# Designing a nanobody against the flagellar brake protein YcgR

Our starting design is a nanobody that sits with all three CDR loops against a patch of strands and loops on YcgR, a flagellar brake protein from Thauera aminoaromatica.

Target sequence: MAELSTPSPASPAPLDGGRGDELEKFTLRGARQILQLLQDLITHRGLITAHTGGGHSFMTAVLKVDEERGRVVLDPSPDPQANRRALAAPRLTCVTQLDGIRIQFPLVGLGEGQDKGRPALFAPLPAEMLRLQRREFYRLQVPLAHELSCLLKAEDLARKPVEVSARVIDIGAGGVAVVVPTGAAEFVIGGTLPACRLALPDGEPIELDLEVRNLNRQTQRNGTEQLRVGLRFAALPRAADTRIQRYIFKTERALNAKARGGL

Starting nanobody: QVQLVESGGGMVQPGGSLRLSCAASGFTFSTYGMSWVRRAPGKGPEWVSTISPLGGSTSYADSVKGRFTISRDNAKNTLYLQMNSLKPEDTALYYCARDLDYWDSGTFDIWGQGTQVTVSS

The two are predicted to dock like this:
């Protein structure tokens, strides 16, 4: 049964995956702006990944904005365990895209109940929403055929040095996302991995320092668990940046040519 | 081309079961709510059941609650209706429909051709 809850405190909190001061100019805090953006997500049928912490997440969507009661209505997961984790979480970090622009917002005070006899999740309207319309946040999805990898210099559970070869799944001007087997190394958000090596198809690997920005657990079809690790480039030399931008540009052109020719 | 194709209808005795399927193509199935609607001979359309885009929320007409189960498999772009304890009153042409506004009023913009369900002794 859904219960009305007191709105969350108005104090802003930085959203995951970025520096607070750099993202402030992309942060919407006006009630009208927030309502309009949520309505746009409904109109464009945006699918949302809601992160519940501990690397867990579930897919959802904004079904409705209830302006009168000051809340959003979300599609529950068909997986009851995902719903239980969401309801137990102190906050959800919701991530989606609208026409390639990254949208991110927190939801606190999530409850469950029914609206017109239909099961749903409810939360107060977010106090802020991030709308990342900067080219530098663009992430190219790396084709599997490229087999891009990054050698991570990390630590195991016993804090001993370990090298992990991680597959790169997306790459942009500011960082990469990689996948590793769960337990291959211990990663801490905010931690720095010095002297990692990013292997691009042409030339020698790029040596660079990486900072861990986010962690998401995933289960493969064969039951094997892996961890998606979002990594930021800490200090990227100009030559390395040029090579990365060239790779992105060439790959985008190749993918666009295939899409145009094949539909 | 946006298309919905129903199947699985047939003749069954009272108390029997049928499972209807609806294959969707030409649109992103997982972003739309979906509904089953039926039309009995000589009668207007009657809403039967609705399911949310990701499948977490379902609703049913009072006449079928407890007997029918709507489900979807978004990986296969397929909507289902499991019909148990069928009654002669369930005899109808069953349509699947794409629901543009399923949460509020239900606005059906695309329909299939329907599959006939006949329940008779």
């Amino acid at each position: 049964m859904a219960e009305l809850s007191t709105p969350s405190p108005a104090s802003p909190a930085p959203l995951d995956g970025g520096r607070g001061d750099e993202l402030e100019k992309f942060t919407l805090r006006g009630a009208r702006q927030i309502l309009q953006l949520l309505q746009d997500l409904i109109t464009h049928r945006g699918l949302i990944t809601a992160h519940t912490g501990g690397g867990h997440s579930f897919m959802t969507a904004v079904l409705k904005v209830d302006e009168e009661r000051g809340r959003v209505v979300l599609d529950p997961s068909p997986d009851p365990q995902a719903n239980r984790r969401a309801l137990a979480a102190p906050r959800l970090t919701c991530v989606t895209q609208l026409d390639g622009i990254r949208i991110q917002f927190p939801l606190v005070g999530l409850g469950e109940g029914q609206d017109k006899g239909r099961p749903a999740l409810f939360a107060p309207l977010p106090a802020e929403m991030l709308r990342l319309q900067r080219r530098e946040f663009y992430r190219l999805q790396v084709p599997l055929a490229h087999e891009l990898s990054c050698l991570l210099k990390a630590e195991d559970l016993a804090r001993k040095p370990v090298e992990v070869s991680a597959r790169v799944i997306d790459i942009g001007a500011g960082g990469v996302a990689v996948v590793v087997p769960t337990g291959a190394a211990e990663f801490v958000i905010g931690g720095t991995l010095p002297a990692c090596r990013l292997a691009l198809p042409d030339g020698e690997p790029i040596e660079l320092d990486l900072e861990v920005r986010n962690l998401n657990r995933q289960t493969q079809r064969n039951g094997t668990e892996q961890l998606r690790v979002g990594l930021r480039f800490a200090a990227l030399p100009r030559a390395a940046d040029t090579r990365i931008q060239r790779y992105i540009f060439k790959t985008e052109r190749a993918l666009n040519a295939k899409a145009r020719g094949g539909l | 081309q946006v298309q919905l194709v129903e199947s699985g209808g047939g003749m069954v005795q009272p108390g029997g079961s049928l499972r209807l399927s609806c294959a969707a193509s030409g649109f992103t199935f997982s972003t739309y709510g979906m509904s089953w609607v039926r039309r009995a001979p000589g009668k207007g359309p009657e809403w039967v059941s609705t399911i949310s885009p990701l499948g977490g929320s379902t609703s049913y007409a009072d006449s079928v609650k407890g007997r029918f189960t709507i489900s979807r498999d978004n990986a296969k772009n397929t909507l289902y209706l499991q019909m148990n304890s069928l009654k002669p009153e369930d005899t109808a042409l069953y349509y699947c429909a794409r629901d543009l506004d399923y949460w509020d009023s239900g606005t059906f913009d695309i329909w299939g051709q329907g599959t006939q369900v006949t329940v008779s002794s």

Every structure and change in binding here is computed, and none is measured. Residues are numbered sequentially along each chain, without an antibody scheme.

In CDR1, Thr31 and Tyr32 rest against the target's Arg45. In CDR2, Leu54 lies on target Leu47, Met59 and Thr60, while Ser52 hydrogen-bonds to target Asp75. CDR3 sets Tyr102 against the target's Leu63, nestles Trp103 among its Leu63, Lys64, Val73, Asp115, Arg118 and Ala120, and pairs Asp104 with that same lysine. All substitutions are in the nanobody.

1. What does L100Q/Y102E do to this design? It brings a large predicted loss, and the starting design remains the current lead. Leu100 had a backbone hydrogen bond to target Arg45, and Tyr102 covered target Leu63. The candidate cannot be placed reliably, so we can only infer that polar side chains, especially a charged one beside that leucine, suit this spot poorly.

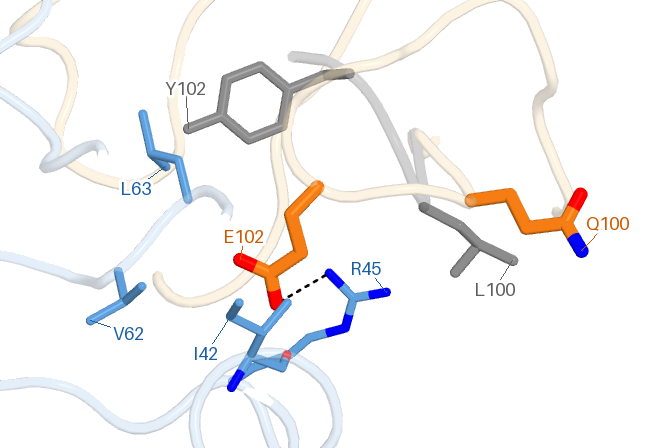
L100Q/Y102E near target Ile42, Arg45 and Leu63, with the old binder laid onto the new pose, old side chains gray, new ones orange and target residues blue. Only one of the repeated predictions is pictured each time, with dashes for its possible hydrogen bonds; some don't hold up in repeat predictions, and the text doesn't count them.

2. How does G33A/D101S fare? Predicted affinity increases, making this the current lead. Neither old residue had a lasting contact, and Ala33 has none either, but Ser101 hydrogen-bonds to target Arg118. The nanobody shifts, bringing Pro53 onto target Leu63 and taking Trp103 off target Lys64 and Val73. The gain could come from the new bond or from alanine stiffening CDR1.

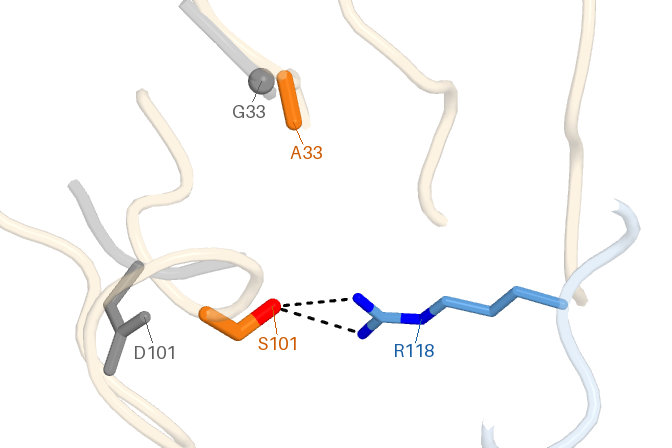
G33A/D101S, shown with target Arg118.

3. What would you expect from T50Y/T107R? The candidate is a better predicted binder, and both substitutions carry forward. Thr50 only grazed target Arg118, whereas the longer Tyr50 lies against it, and aromatic rings make good partners for arginine's flat, charged end. Tyr102 also gains contact with target Lys64 and Val73. Position 107 has no steady partner before or after, so Tyr50 is the likelier cause, though it is not tested alone.

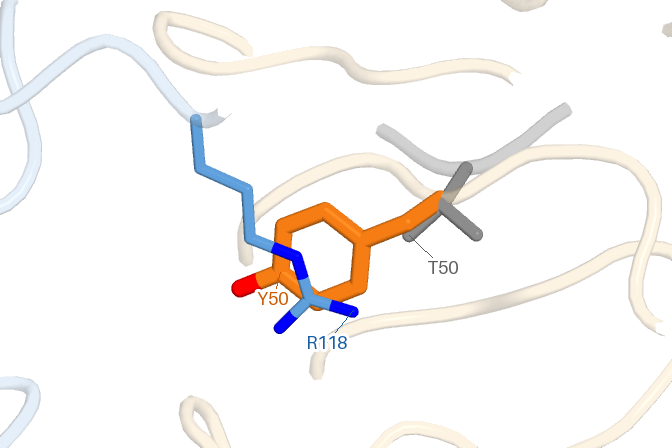
T50Y, shown with target Arg118.

4. And if we make Y50T/S101H/R107T? Predicted affinity decreases, so the current lead stands. Thr50 again scarcely reaches target Arg118, His101 lacks even serine's faint touch there, and Tyr102 leaves target Lys64, Val73 and Asp115. This fits a useful role for a ring at 50, although the other substitutions may share in the loss.

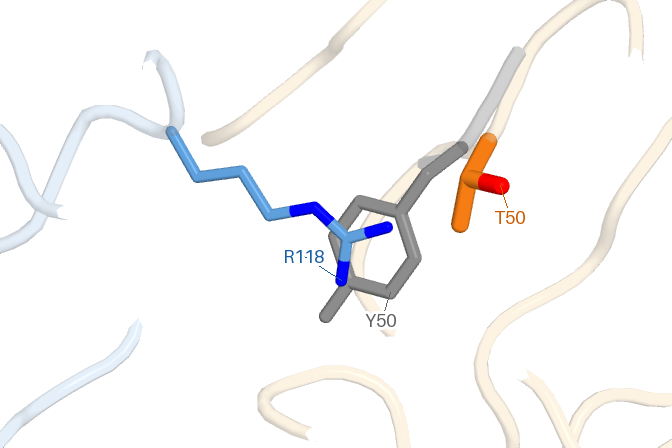
Y50T, shown with target Arg118.

5. Where does Y32I/Y102I/W103D take us? It gives a poorer predicted binder, which is set aside. Ile32 still lies against target Arg45. Tyr102, however, had spread over target Leu63, Lys64, Val73, Asp115 and Arg118, and isoleucine keeps only Leu63. Trp103 had rested on target Lys64 and Lys116, while aspartate merely brushes the latter. Losing both CDR3 rings probably costs more than new contacts with the target's N-terminus return.

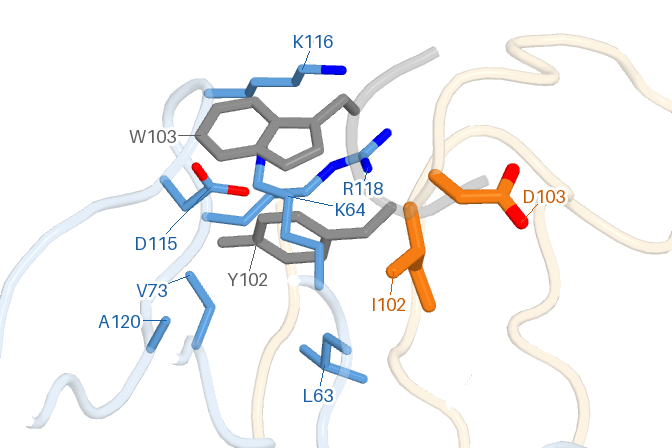
Y102I/W103D, with target residues including Leu63, Lys64, Val73, Lys116 and Arg118.

6. What about Y50F/S101D? The pair is expected to hurt slightly and is not kept. Phe50 meets target Arg118 as tyrosine did, so that contact does not appear to need the hydroxyl. Asp101 loses serine's light touch on the arginine, and CDR3 rearranges: Tyr102 leaves target Lys64, Val73 and Asp115, while Trp103 picks up target Leu63 and Asp115. Either substitution could account for the small cost.

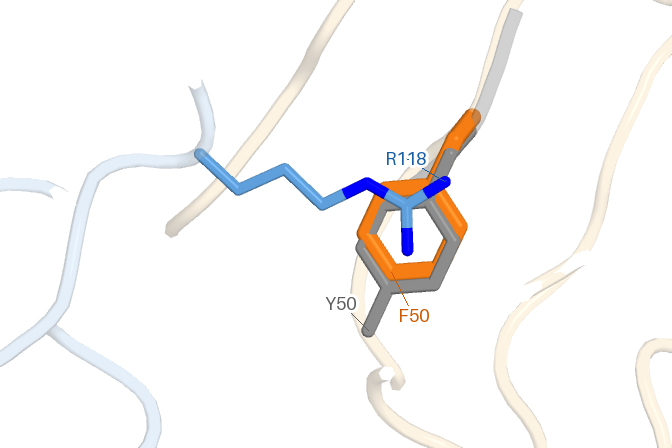
Y50F, shown with target Arg118.

7. Which way does S35H/S101D go? It yields a slight predicted loss, leaving the current lead in place. His35 just reaches target Arg118, where serine had no steady contact, and position 101 trades a glancing contact with that arginine for one with target Arg45. Tyr102 again leaves Lys64, Val73 and Asp115 on the target, now for Ile42 and Arg45. The previous candidate also carries Asp101, which suggests that it steers this tyrosine away.

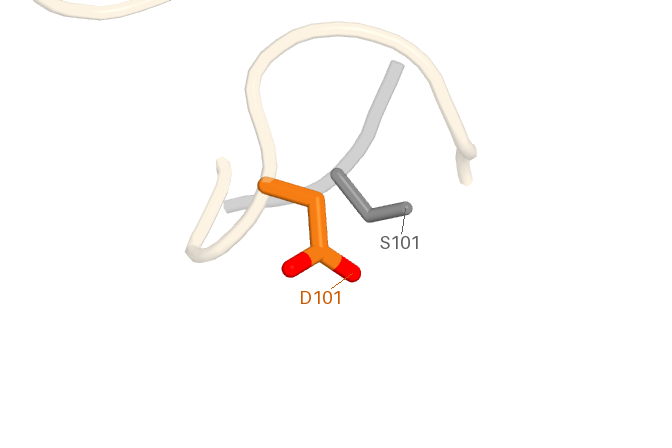
S101D, with no target residue close enough to draw.

8. What follows from T28D/S59D/S101D/Y102L? We get a predicted gain and a new current lead. Ser59 had a hydrogen bond to target Arg118, and Asp59 now lies against it in a salt bridge. Leu102 gives up tyrosine's broad footprint for a compact hydrophobic contact with target Ile42 and Leu63. Trp103 settles onto target Leu63 and Val73, and Gly56 gains a backbone hydrogen bond to target Asp75. Asp28 and Asp101 have no steady partners. Charge pairing and more room for tryptophan are plausible causes, but we cannot separate them.

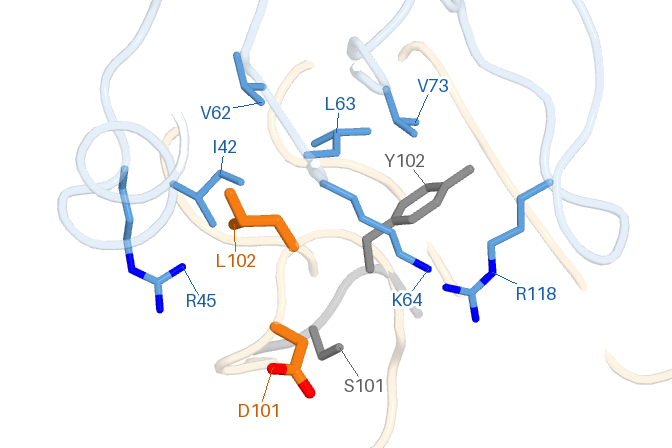
S101D/Y102L, with target residues including Ile42, Leu63, Val73 and Arg118.

9. How does the design respond to P53R/G55M? Predicted affinity decreases sharply, and both substitutions are dropped. Pro53 sat on target Leu63, and Gly55 skimmed target Asp75 and Pro78. No dependable pose emerges to show what replaces those contacts. Proline and glycine often shape tight turns, so long side chains here may distort CDR2 or crowd the target.

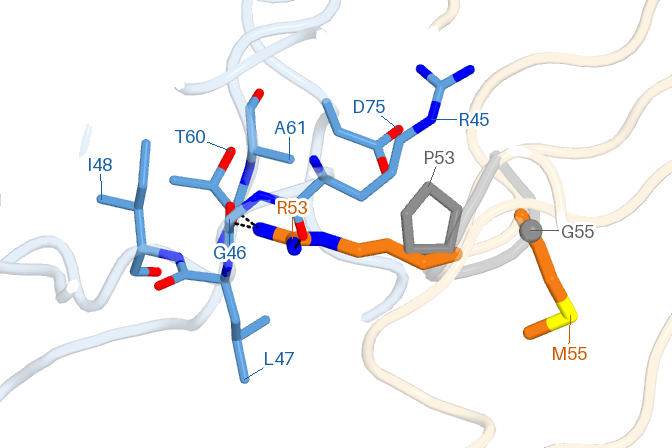
P53R/G55M, with the old binder laid onto the new pose, near target Arg45, Leu47, Thr60 and Asp75.

10. What do you make of D28T/A33Q? This is a poorer predicted binder, so we keep the current lead. Neither position holds a contact before or after, which leaves little direct explanation. Elsewhere, Gly56 loses its backbone hydrogen bond to target Asp75 while Thr31 gains one to target Arg45. Perhaps the larger glutamine nudges the neighboring loops.

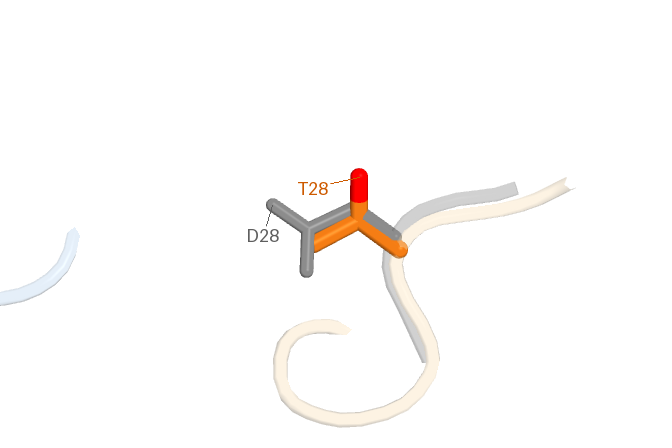
D28T, with no target residue close enough to draw.

11. And D28T/T58K/S105T? These substitutions are expected to help, and the candidate becomes the current lead. Position 28 still has no partner, Lys58 grazes target Pro119 as threonine did, and Thr105 keeps serine's hydrogen bond to target Arg118. Trp103 loses its hydrogen bond to target Asp115, but the nanobody's Asp104 also stops crowding that like charge. Reduced repulsion may contribute, though the contacts single out no substitution.

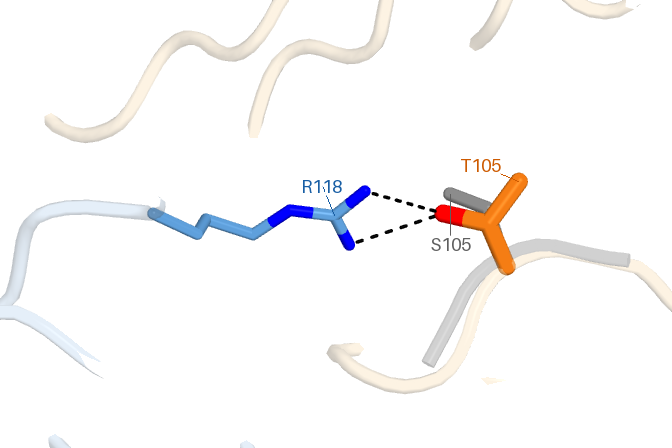
S105T, shown with target Arg118.

12. What happens with A33D/K58T/T105S? The candidate is a far poorer predicted binder and is discarded. With no reliable pose, we cannot follow the old contacts of Lys58 with target Pro119 or Thr105 with target Arg118. Thr58 and Ser105 were both tolerated in earlier leads, so suspicion falls on Asp33. Although Ala33 has no steady target contact, this result and the glutamine candidate suggest that its position needs something small and uncharged.

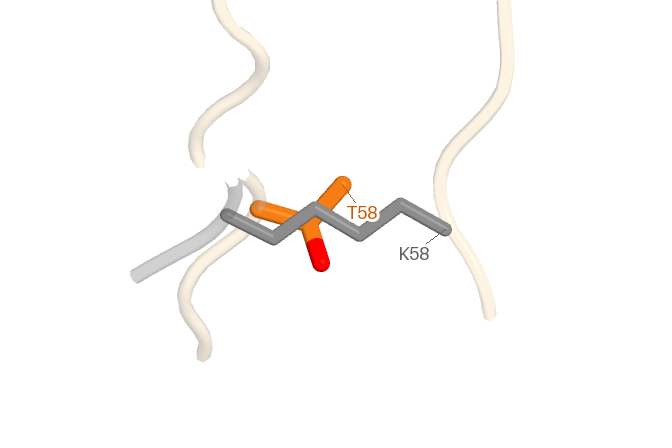
K58T, with no target residue close enough to draw.

13. What does Y32E do on its own? Predicted affinity is essentially unchanged, and the current lead stays. Glutamate lies against target Arg45 as tyrosine did and adds a salt bridge. Why does that earn nothing? One possibility is that the cost of pulling water away from the charges offsets their attraction.

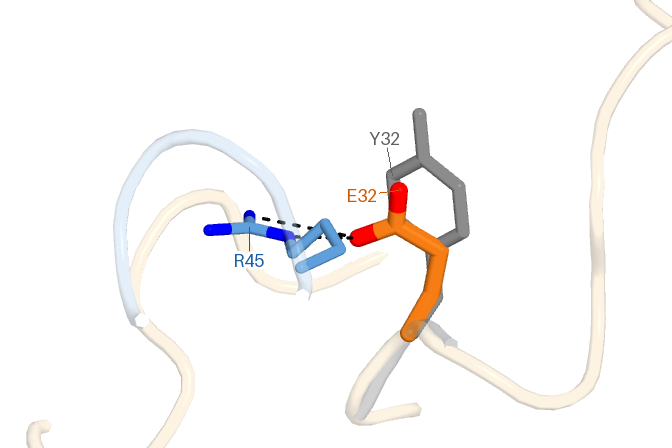
Y32E, shown with target Arg45.

14. How about L100I? It makes about no difference to predicted binding, so Leu100 is retained. Both residues hydrogen-bond to target Arg45 through the backbone, an interaction that is presumably indifferent to an exchange between such similar side chains.

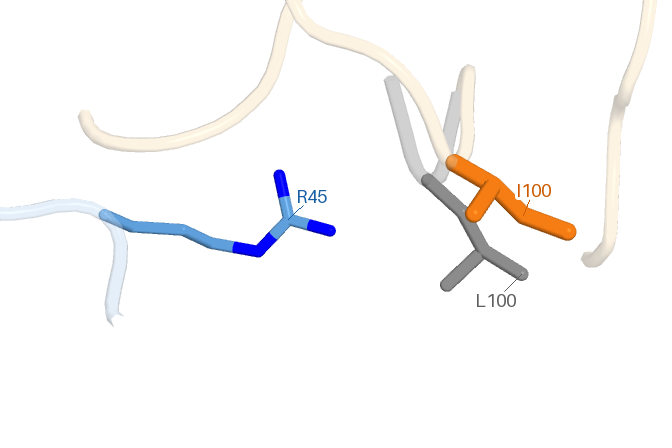
L100I, shown with target Arg45.

The best design overall is candidate 11, which differs from the start by G33A/T50Y/T58K/S59D/Y102L/S105T/T107R. It is a far better predicted binder than the starting nanobody, and its interface is modelled with confidence.

Final nanobody: QVQLVESGGGMVQPGGSLRLSCAASGFTFSTYAMSWVRRAPGKGPEWVSYISPLGGSKDYADSVKGRFTISRDNAKNTLYLQMNSLKPEDTALYYCARDLDLWDTGRFDIWGQGTQVTVSS

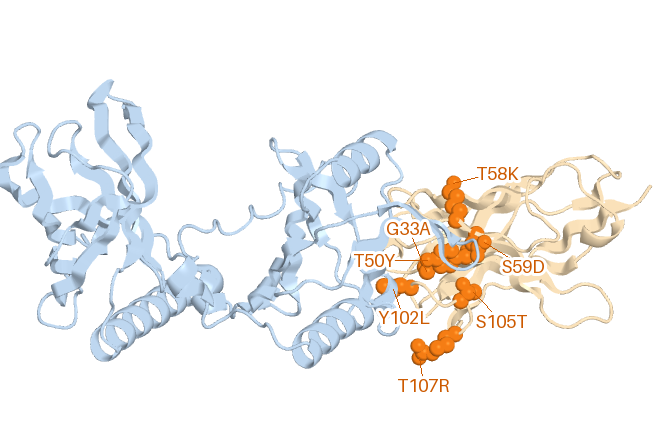
The whole final complex, with the target pale blue, the binder pale orange and side chains that differ from the start as orange spheres.

So what does this target want from a binder? The predictions favor surrounding its Arg118 with an aromatic ring at nanobody position 50, an acid at 59 and a small hydroxyl side chain at 105. They favor covering its hydrophobic Ile42, Leu63 and Val73 with the nanobody's Leu102 and Trp103, while Asp104 pairs with target Lys64. CDR2 keeps Pro53 and the hydrophobic Leu54 against the surface, with Ser52 and the loop's backbone hydrogen-bonding to target Asp75. Most substitutions arrive in groups, so the support is stronger for this arrangement than for any one part.

Near target Arg45 the predictions are more permissive, accepting tyrosine or glutamate at 32 and leucine or isoleucine at 100. They argue against acids at 102 and 103, long side chains at 53 and 55, and bulk or charge at 33, a position that seems to matter even without a steady contact of its own.